Biochemist: What is the target, and where is the site?

Structural biologist: It is a heat-shock protein from Photobacterium, or possibly one domain of it. The site is mainly a surface of strands and adjoining loops, with hydrophobic side chains bordered by acidic ones.

Biochemist: The target sequence is: MKKNKFCILAMLALPLTGCFSNQHLLSESDQYVGEWVLEGGISIPGITKRQPGMIIEEDLGVAGFTGCNLFKGKVNLDDSAVNFTLPIMTHKMCLPEIVEQEQNIMNVLRHATNIEVVNETLVVDSGDRFLIFEKANKHI

The starting binder is a nanobody, numbered sequentially rather than by an antibody scheme: QLQLVESGGGLVQAGGSLRLSCTASGSAALIGWFRQGPGKEREFVAVIIVSKDIPYYVDSVKGRFTISRDNAKNTLYLQMNSLKSEDTAVYYCAASETLKFEMDYWGKGTRVTVSS

Co-folded model of the target and the binder:
Amino acid sequence: MKKNKFCILAMLALPLTGCFSNQHLLSESDQYVGEWVLEGGISIPGITKRQPGMIIEEDLGVAGFTGCNLFKGKVNLDDSAVNFTLPIMTHKMCLPEIVEQEQNIMNVLRHATNIEVVNETLVVDSGDRFLIFEKANKHI
Amino acid sequence: QLQLVESGGGLVQAGGSLRLSCTASGSAALIGWFRQGPGKEREFVAVIIVSKDIPYYVDSVKGRFTISRDNAKNTLYLQMNSLKSEDTAVYYCAASETLKFEMDYWGKGTRVTVSS
């Protein structure tokens, strides 16, 4: 878990570095931008090849798939705080185990208390459990 | 059924270091350390997310504690440096078959006392 502050004046003498608190000097949100595939996500072969996951956009818009329904909204990343607001969701009916996965994904995202990227792995922590996502590779 | 046996607790002065060990009889999705201080609820300290070998820490110990594994010995370690009096607790090794902090298996605990 990460805490903001501040200003870092660093390095190149370019104003592009801006004012920053301590550890992560470029836009801290850049590390979260991308397509993220849920580790261990359930897919229904023959129905969809789409894996559960989400895309976090440069404007911090969020679009994702639970294995059942699509969801959309935003994430707010303020220093060490995280807040997903995911008000838009489709309403398909799915098999019980896929519904359970969906409930877990949405519960963790909506109650997220921390988010961290480690070696192209996104870790989302709700205080009582994790979701783990891998960064998608575009040419694969 | 997973069994967890801790060792390495003791008395140490503030600013000192201690290394805890936990021998595990198998593997899990999460394995790590929790602690319970006097009059407090049990809290997570550090876990390894086993599938990715990613350590994950509570903020209060980041930079001071390091969790690691020796797979050949099936042993988990917690290196605790720059110890503070608020680190005084019983430390438990714990593991879960899923990515939940509600752990399925617990050791008996090892006591760490940090004196000022």

Structural biologist: Every structure and every effect on binding here comes from computation, and none from experiment.

Biochemist: What do K52→H and K100→Y do to the binder?

Structural biologist: Predicted binding is greatly reduced. K52, in CDR2, forms a salt bridge with target E134, while K100, in CDR3, lies against the like-charged target R129. The mutant has no reliable pose, but a mostly neutral histidine would probably lose the bridge. The starting design stays as the baseline.

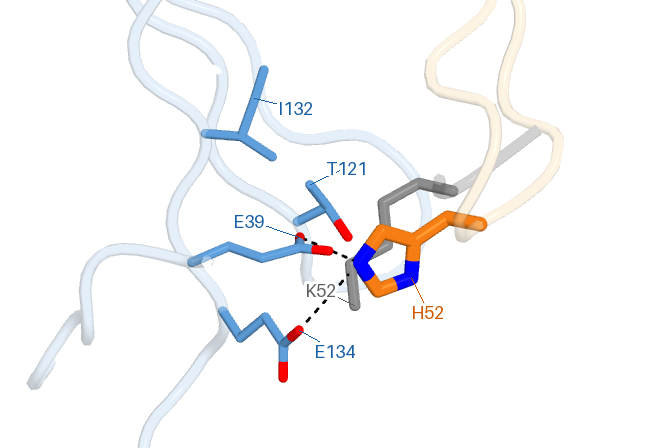
K52→H near target E39, T121, I132 and E134, with the old side chain gray, the new one orange and target residues blue. These views use one predicted model apiece and draw its polar contacts as dashes; only those that persist from model to model count as bonds in the text.

Biochemist: How about L30→D with I49→H?

Structural biologist: That mutant ranks far worse. L30, in CDR1, rests on target F130, and I49, in CDR2, on target V123 and I132. The new contacts are uncertain, though polar groups would plausibly pay to shed water against such a hydrophobic patch.

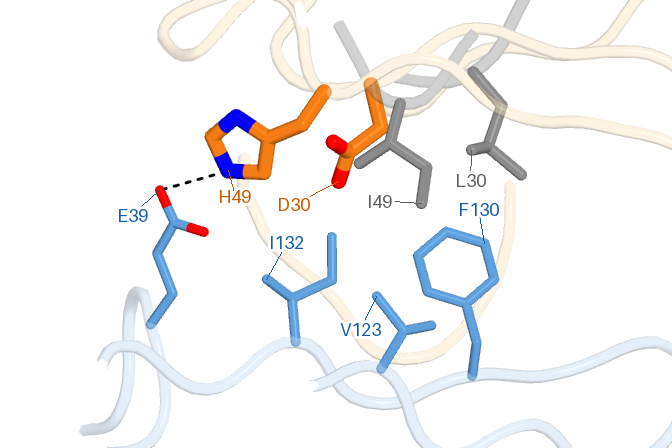
I49→H and L30→D with target E39, V123, F130 and I132.

Biochemist: And I49→V with I54→L?

Structural biologist: It comes out far behind in the prediction. I54, also in CDR2, covers target V118 and T121, beside the patch under I49. Both substitutions stay hydrophobic, yet no convincing complex emerges, which suggests that length or branching matters at one or both positions.

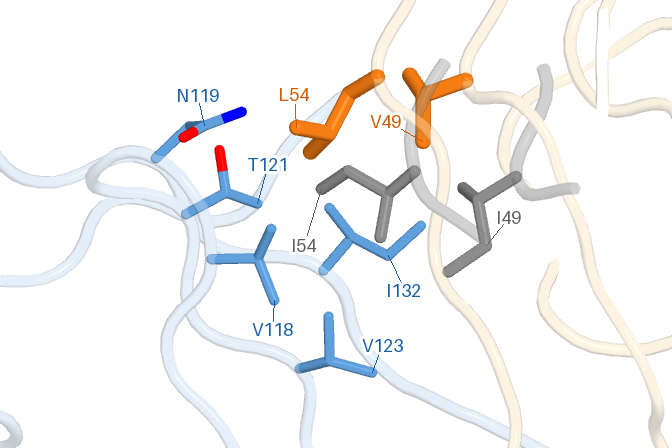
I54→L and I49→V with target V118, N119, T121, V123 and I132.

Biochemist: What happens with K52→R and K100→G?

Structural biologist: Predicted binding is improved, and this becomes the baseline. R52 keeps the salt bridge to target E134, adds one to E39 and touches T121, its broad guanidinium group spanning the acids. G100 removes the positive charge beside target R129 and makes a backbone hydrogen bond with target F130. Either substitution could be responsible.

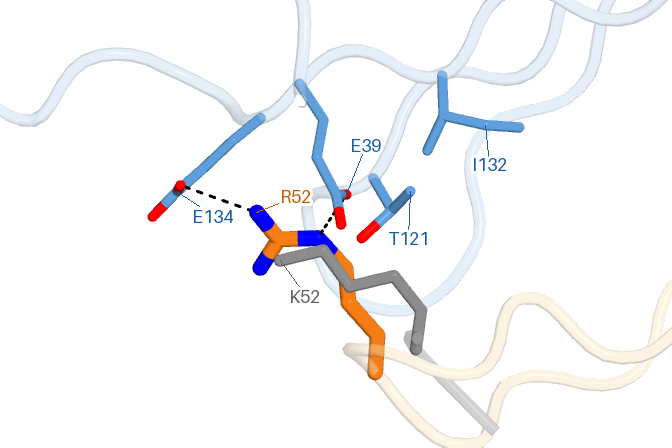
K52→R with target E39, T121, I132 and E134.

Biochemist: What about L30→I and E102→Q?

Structural biologist: The mutant ranks better, so both carry forward. I30 still sits on target F130. In CDR3, Q102 stays against target R129, giving up a salt bridge there but also escaping the like charge of target D128. Elsewhere, binder M103 gains contact with F130, and R52 loses target T121. Less repulsion or a closer fit around F130 may explain the gain.

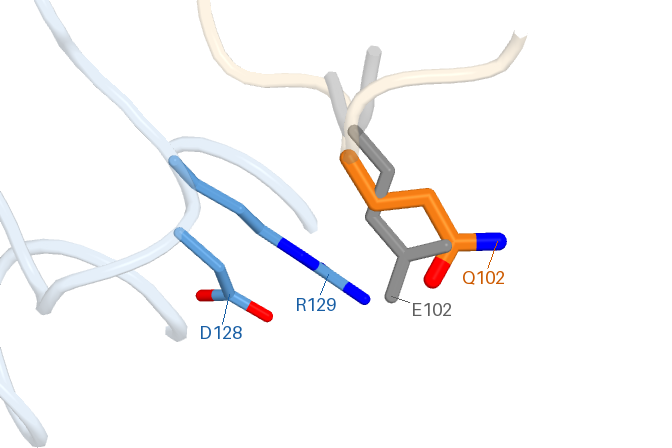
E102→Q with target D128 and R129.

Biochemist: How do R52→N and M103→Y fare?

Structural biologist: They give a much poorer predicted binder, with no dependable placement. Asparagine is short and neutral, so it cannot replace the salt bridges to target E39 and E134. A rigid tyrosine may also fit badly where the flexible methionine meets target F130.

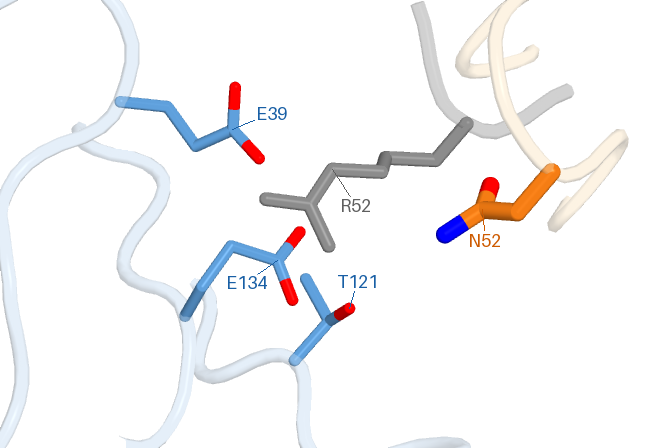
R52→N with target E39, T121 and E134.

Biochemist: And I54→H together with Y56→Q?

Structural biologist: Predicted binding is sharply reduced. Y56, at the end of CDR2, hydrogen-bonds to target N114 and D125 while lying against E116, V123 and F130. The mutant's pose is unresolved, but losing that ring and making position 54 more polar beside target V118 would probably remove much of the packing on the strands.

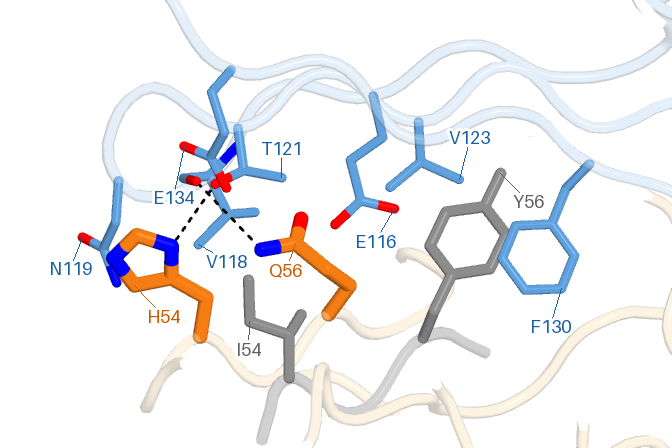
Y56→Q and I54→H with target E116, V118, N119, T121, V123, F130 and E134.

Biochemist: What comes of G100→S and F101→L?

Structural biologist: This pair is predicted to bind far worse. In the baseline, G100 bonds to the backbone of target F130, and F101 has shifted from target G127, D128 and F130 to target E100 and N104. The mutant cannot be placed with confidence. Perhaps that backbone bond needs a loop shape that glycine adopts more easily, though the leucine may contribute.

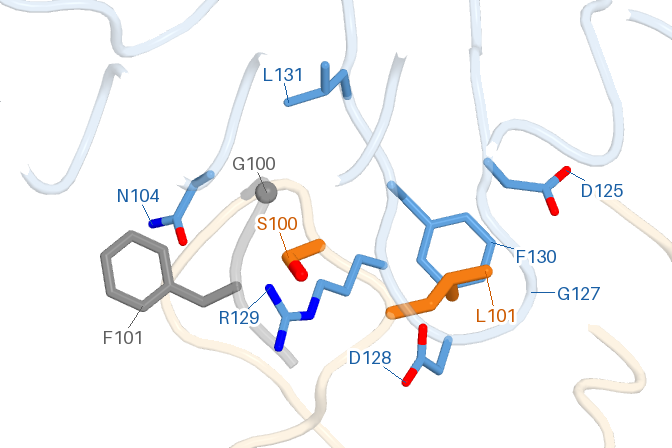
F101→L and G100→S, laid onto the earlier design's pose, with target N104, D125, G127, D128, R129, F130 and L131.

Biochemist: What about P55→L with F101→T?

Structural biologist: It comes out ahead in the prediction and becomes the baseline. Position 55, in CDR2, has no consistent target contact before or after, and T101 only grazes target N104, D128 and R129. Binder I49 picks up target V123 again, while L99 loses target E39. An aromatic ring at 101 seems dispensable, but these contacts do not clearly explain the gain.

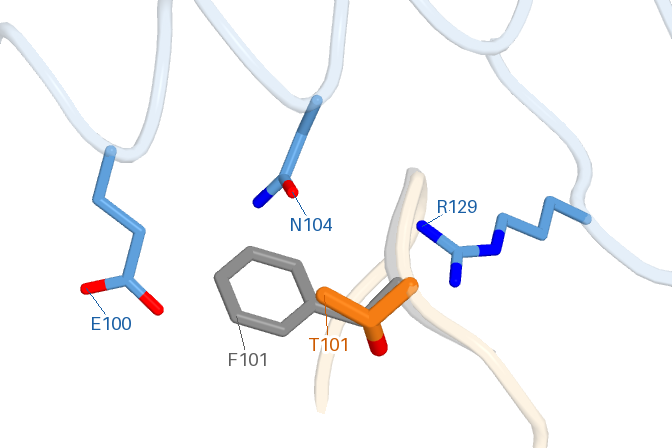
F101→T with target E100, N104 and R129.

Biochemist: How does V47→Y with I49→L compare?

Structural biologist: It ranks far worse. V47, just before CDR2, touches target F130, and I49 fits against target V123 and I132. Without a trustworthy pose I can only infer that tyrosine crowds the patch, or that leucine has the wrong shape for it.

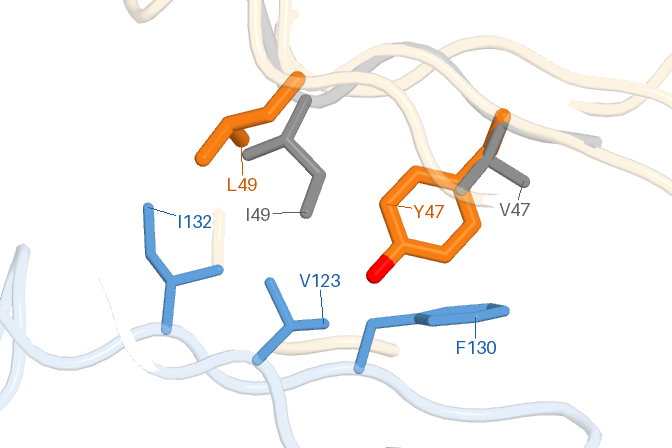
V47→Y and I49→L, laid onto the earlier design's pose, with target V123, F130 and I132.

Biochemist: And Y56→A with L99→I?

Structural biologist: Predicted binding is greatly reduced, and the arrangement of the complex is uncertain. Alanine has neither the ring nor the hydroxyl that reaches target N114 and D125. L99, in CDR3, leans on target I132, and moving its branch point could disturb that too.

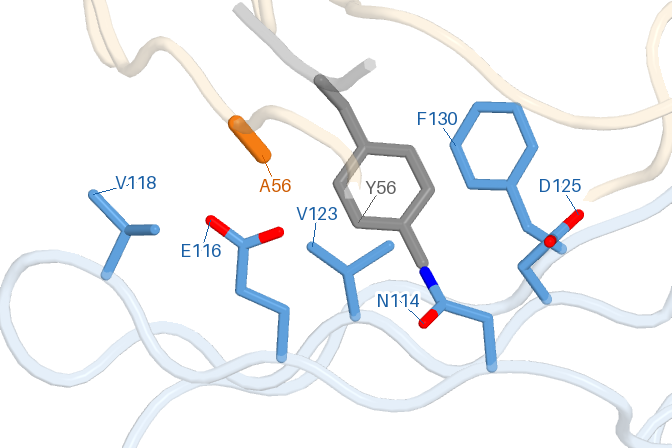
Y56→A with target N114, E116, V118, V123, D125 and F130.

Biochemist: What if L99→I comes with I30→G instead?

Structural biologist: That also falls far behind in the prediction, with no settled pose. Glycine removes the side chain resting on target F130. Both mutants share I99, which may fit poorly against target I132, but each also deletes another contacting side chain, so the cause stays open.

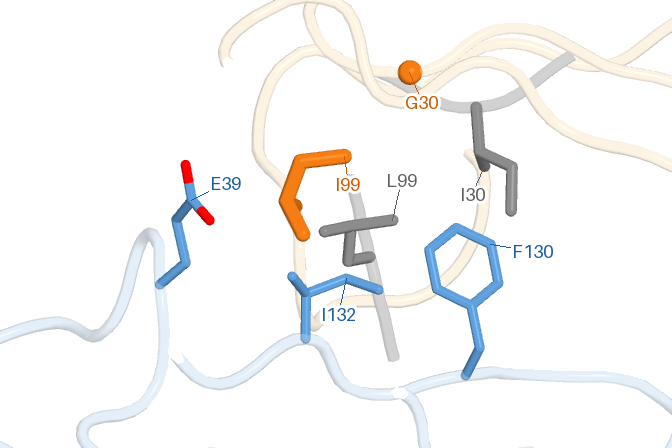
L99→I and I30→G with target E39, F130 and I132.

Biochemist: What do R52→L and Y56→F give?

Structural biologist: A much poorer predicted binder, whose contacts cannot be read reliably. Leucine cannot form salt bridges with target E39 and E134, and phenylalanine lacks the hydroxyl for target N114 and D125. Hydrophobic bulk apparently cannot replace both sets of polar contacts at once.

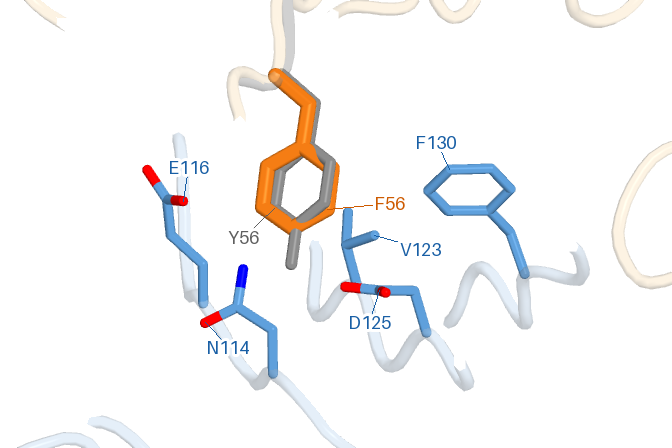
Y56→F with target N114, E116, V123, D125 and F130.

Biochemist: How about S51→T and L99→H?

Structural biologist: The mutant ranks far worse. In CDR2, T51 keeps serine's hydrogen bond to target E39, while H99 still meets target I132 and adds E39. Binder F34, F44 and Q102 gain contacts with target F130, G127 and R129, respectively, and M103 loses F130. That loss, or a polar ring against I132, may be costly, but the contacts hardly explain so large a drop.

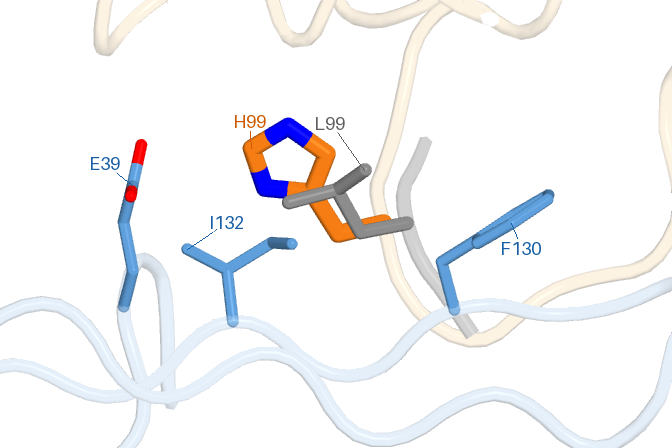
L99→H with target E39, F130 and I132.

Biochemist: And Y56→I with T101→I?

Structural biologist: It is predicted to bind far worse, and no clear pose emerges. T101 only brushes the target, so the likelier cause is position 56, where isoleucine offers neither a flat ring for target V123 and F130 nor side-chain hydrogen bonds. The two effects are not separated, however.

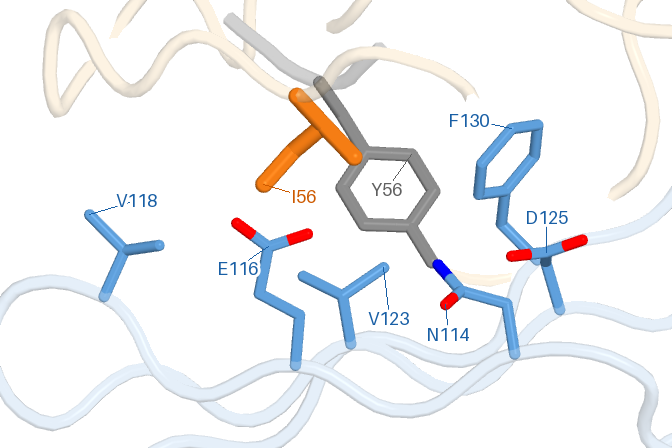
Y56→I with target N114, E116, V118, V123, D125 and F130.

Biochemist: Which design is best overall?

Structural biologist: The one carrying L30→I, K52→R, P55→L, K100→G, F101→T and E102→Q. It ranks far better than the start, and its interface is predicted with confidence. Its sequence is: QLQLVESGGGLVQAGGSLRLSCTASGSAAIIGWFRQGPGKEREFVAVIIVSRDILYYVDSVKGRFTISRDNAKNTLYLQMNSLKSEDTAVYYCAASETLGTQMDYWGKGTRVTVSS

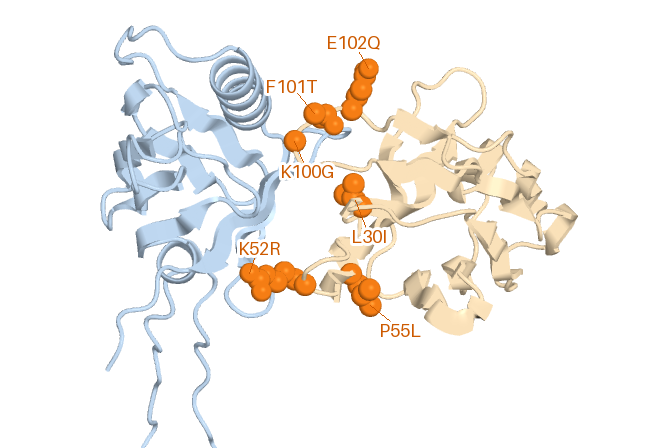
The final complex, with the target pale blue, the binder pale orange and side chains that differ from the start as orange spheres.

Biochemist: So what does this target want from a binder?

Structural biologist: The predictions favor closely fitted hydrophobic side chains over the strands. Binder I30, F44, V47 and M103 surround target F130, I49 and L99 cover target I132, and I54 meets target V118 and T121. Tyrosine at 56 supplies both a ring for target V123 and F130 and a hydroxyl for N114 and D125.

Around that patch, they favor partners for the acids: arginine at 52 for target E39 and E134, S51 for E39, and framework K62 for target E116. In CDR3, the preferred design has glycine at 100 bonding to the backbone of target F130, and neutral side chains beside target D128 and R129.

The predictions argue against putting polar groups on the hydrophobic patch, removing the charge at 52 or replacing Y56. Even conservative substitutions at 49, 54 and 99 appear only in much poorer predicted binders. Since all the substitutions come in pairs, each preference at a single position remains an inference.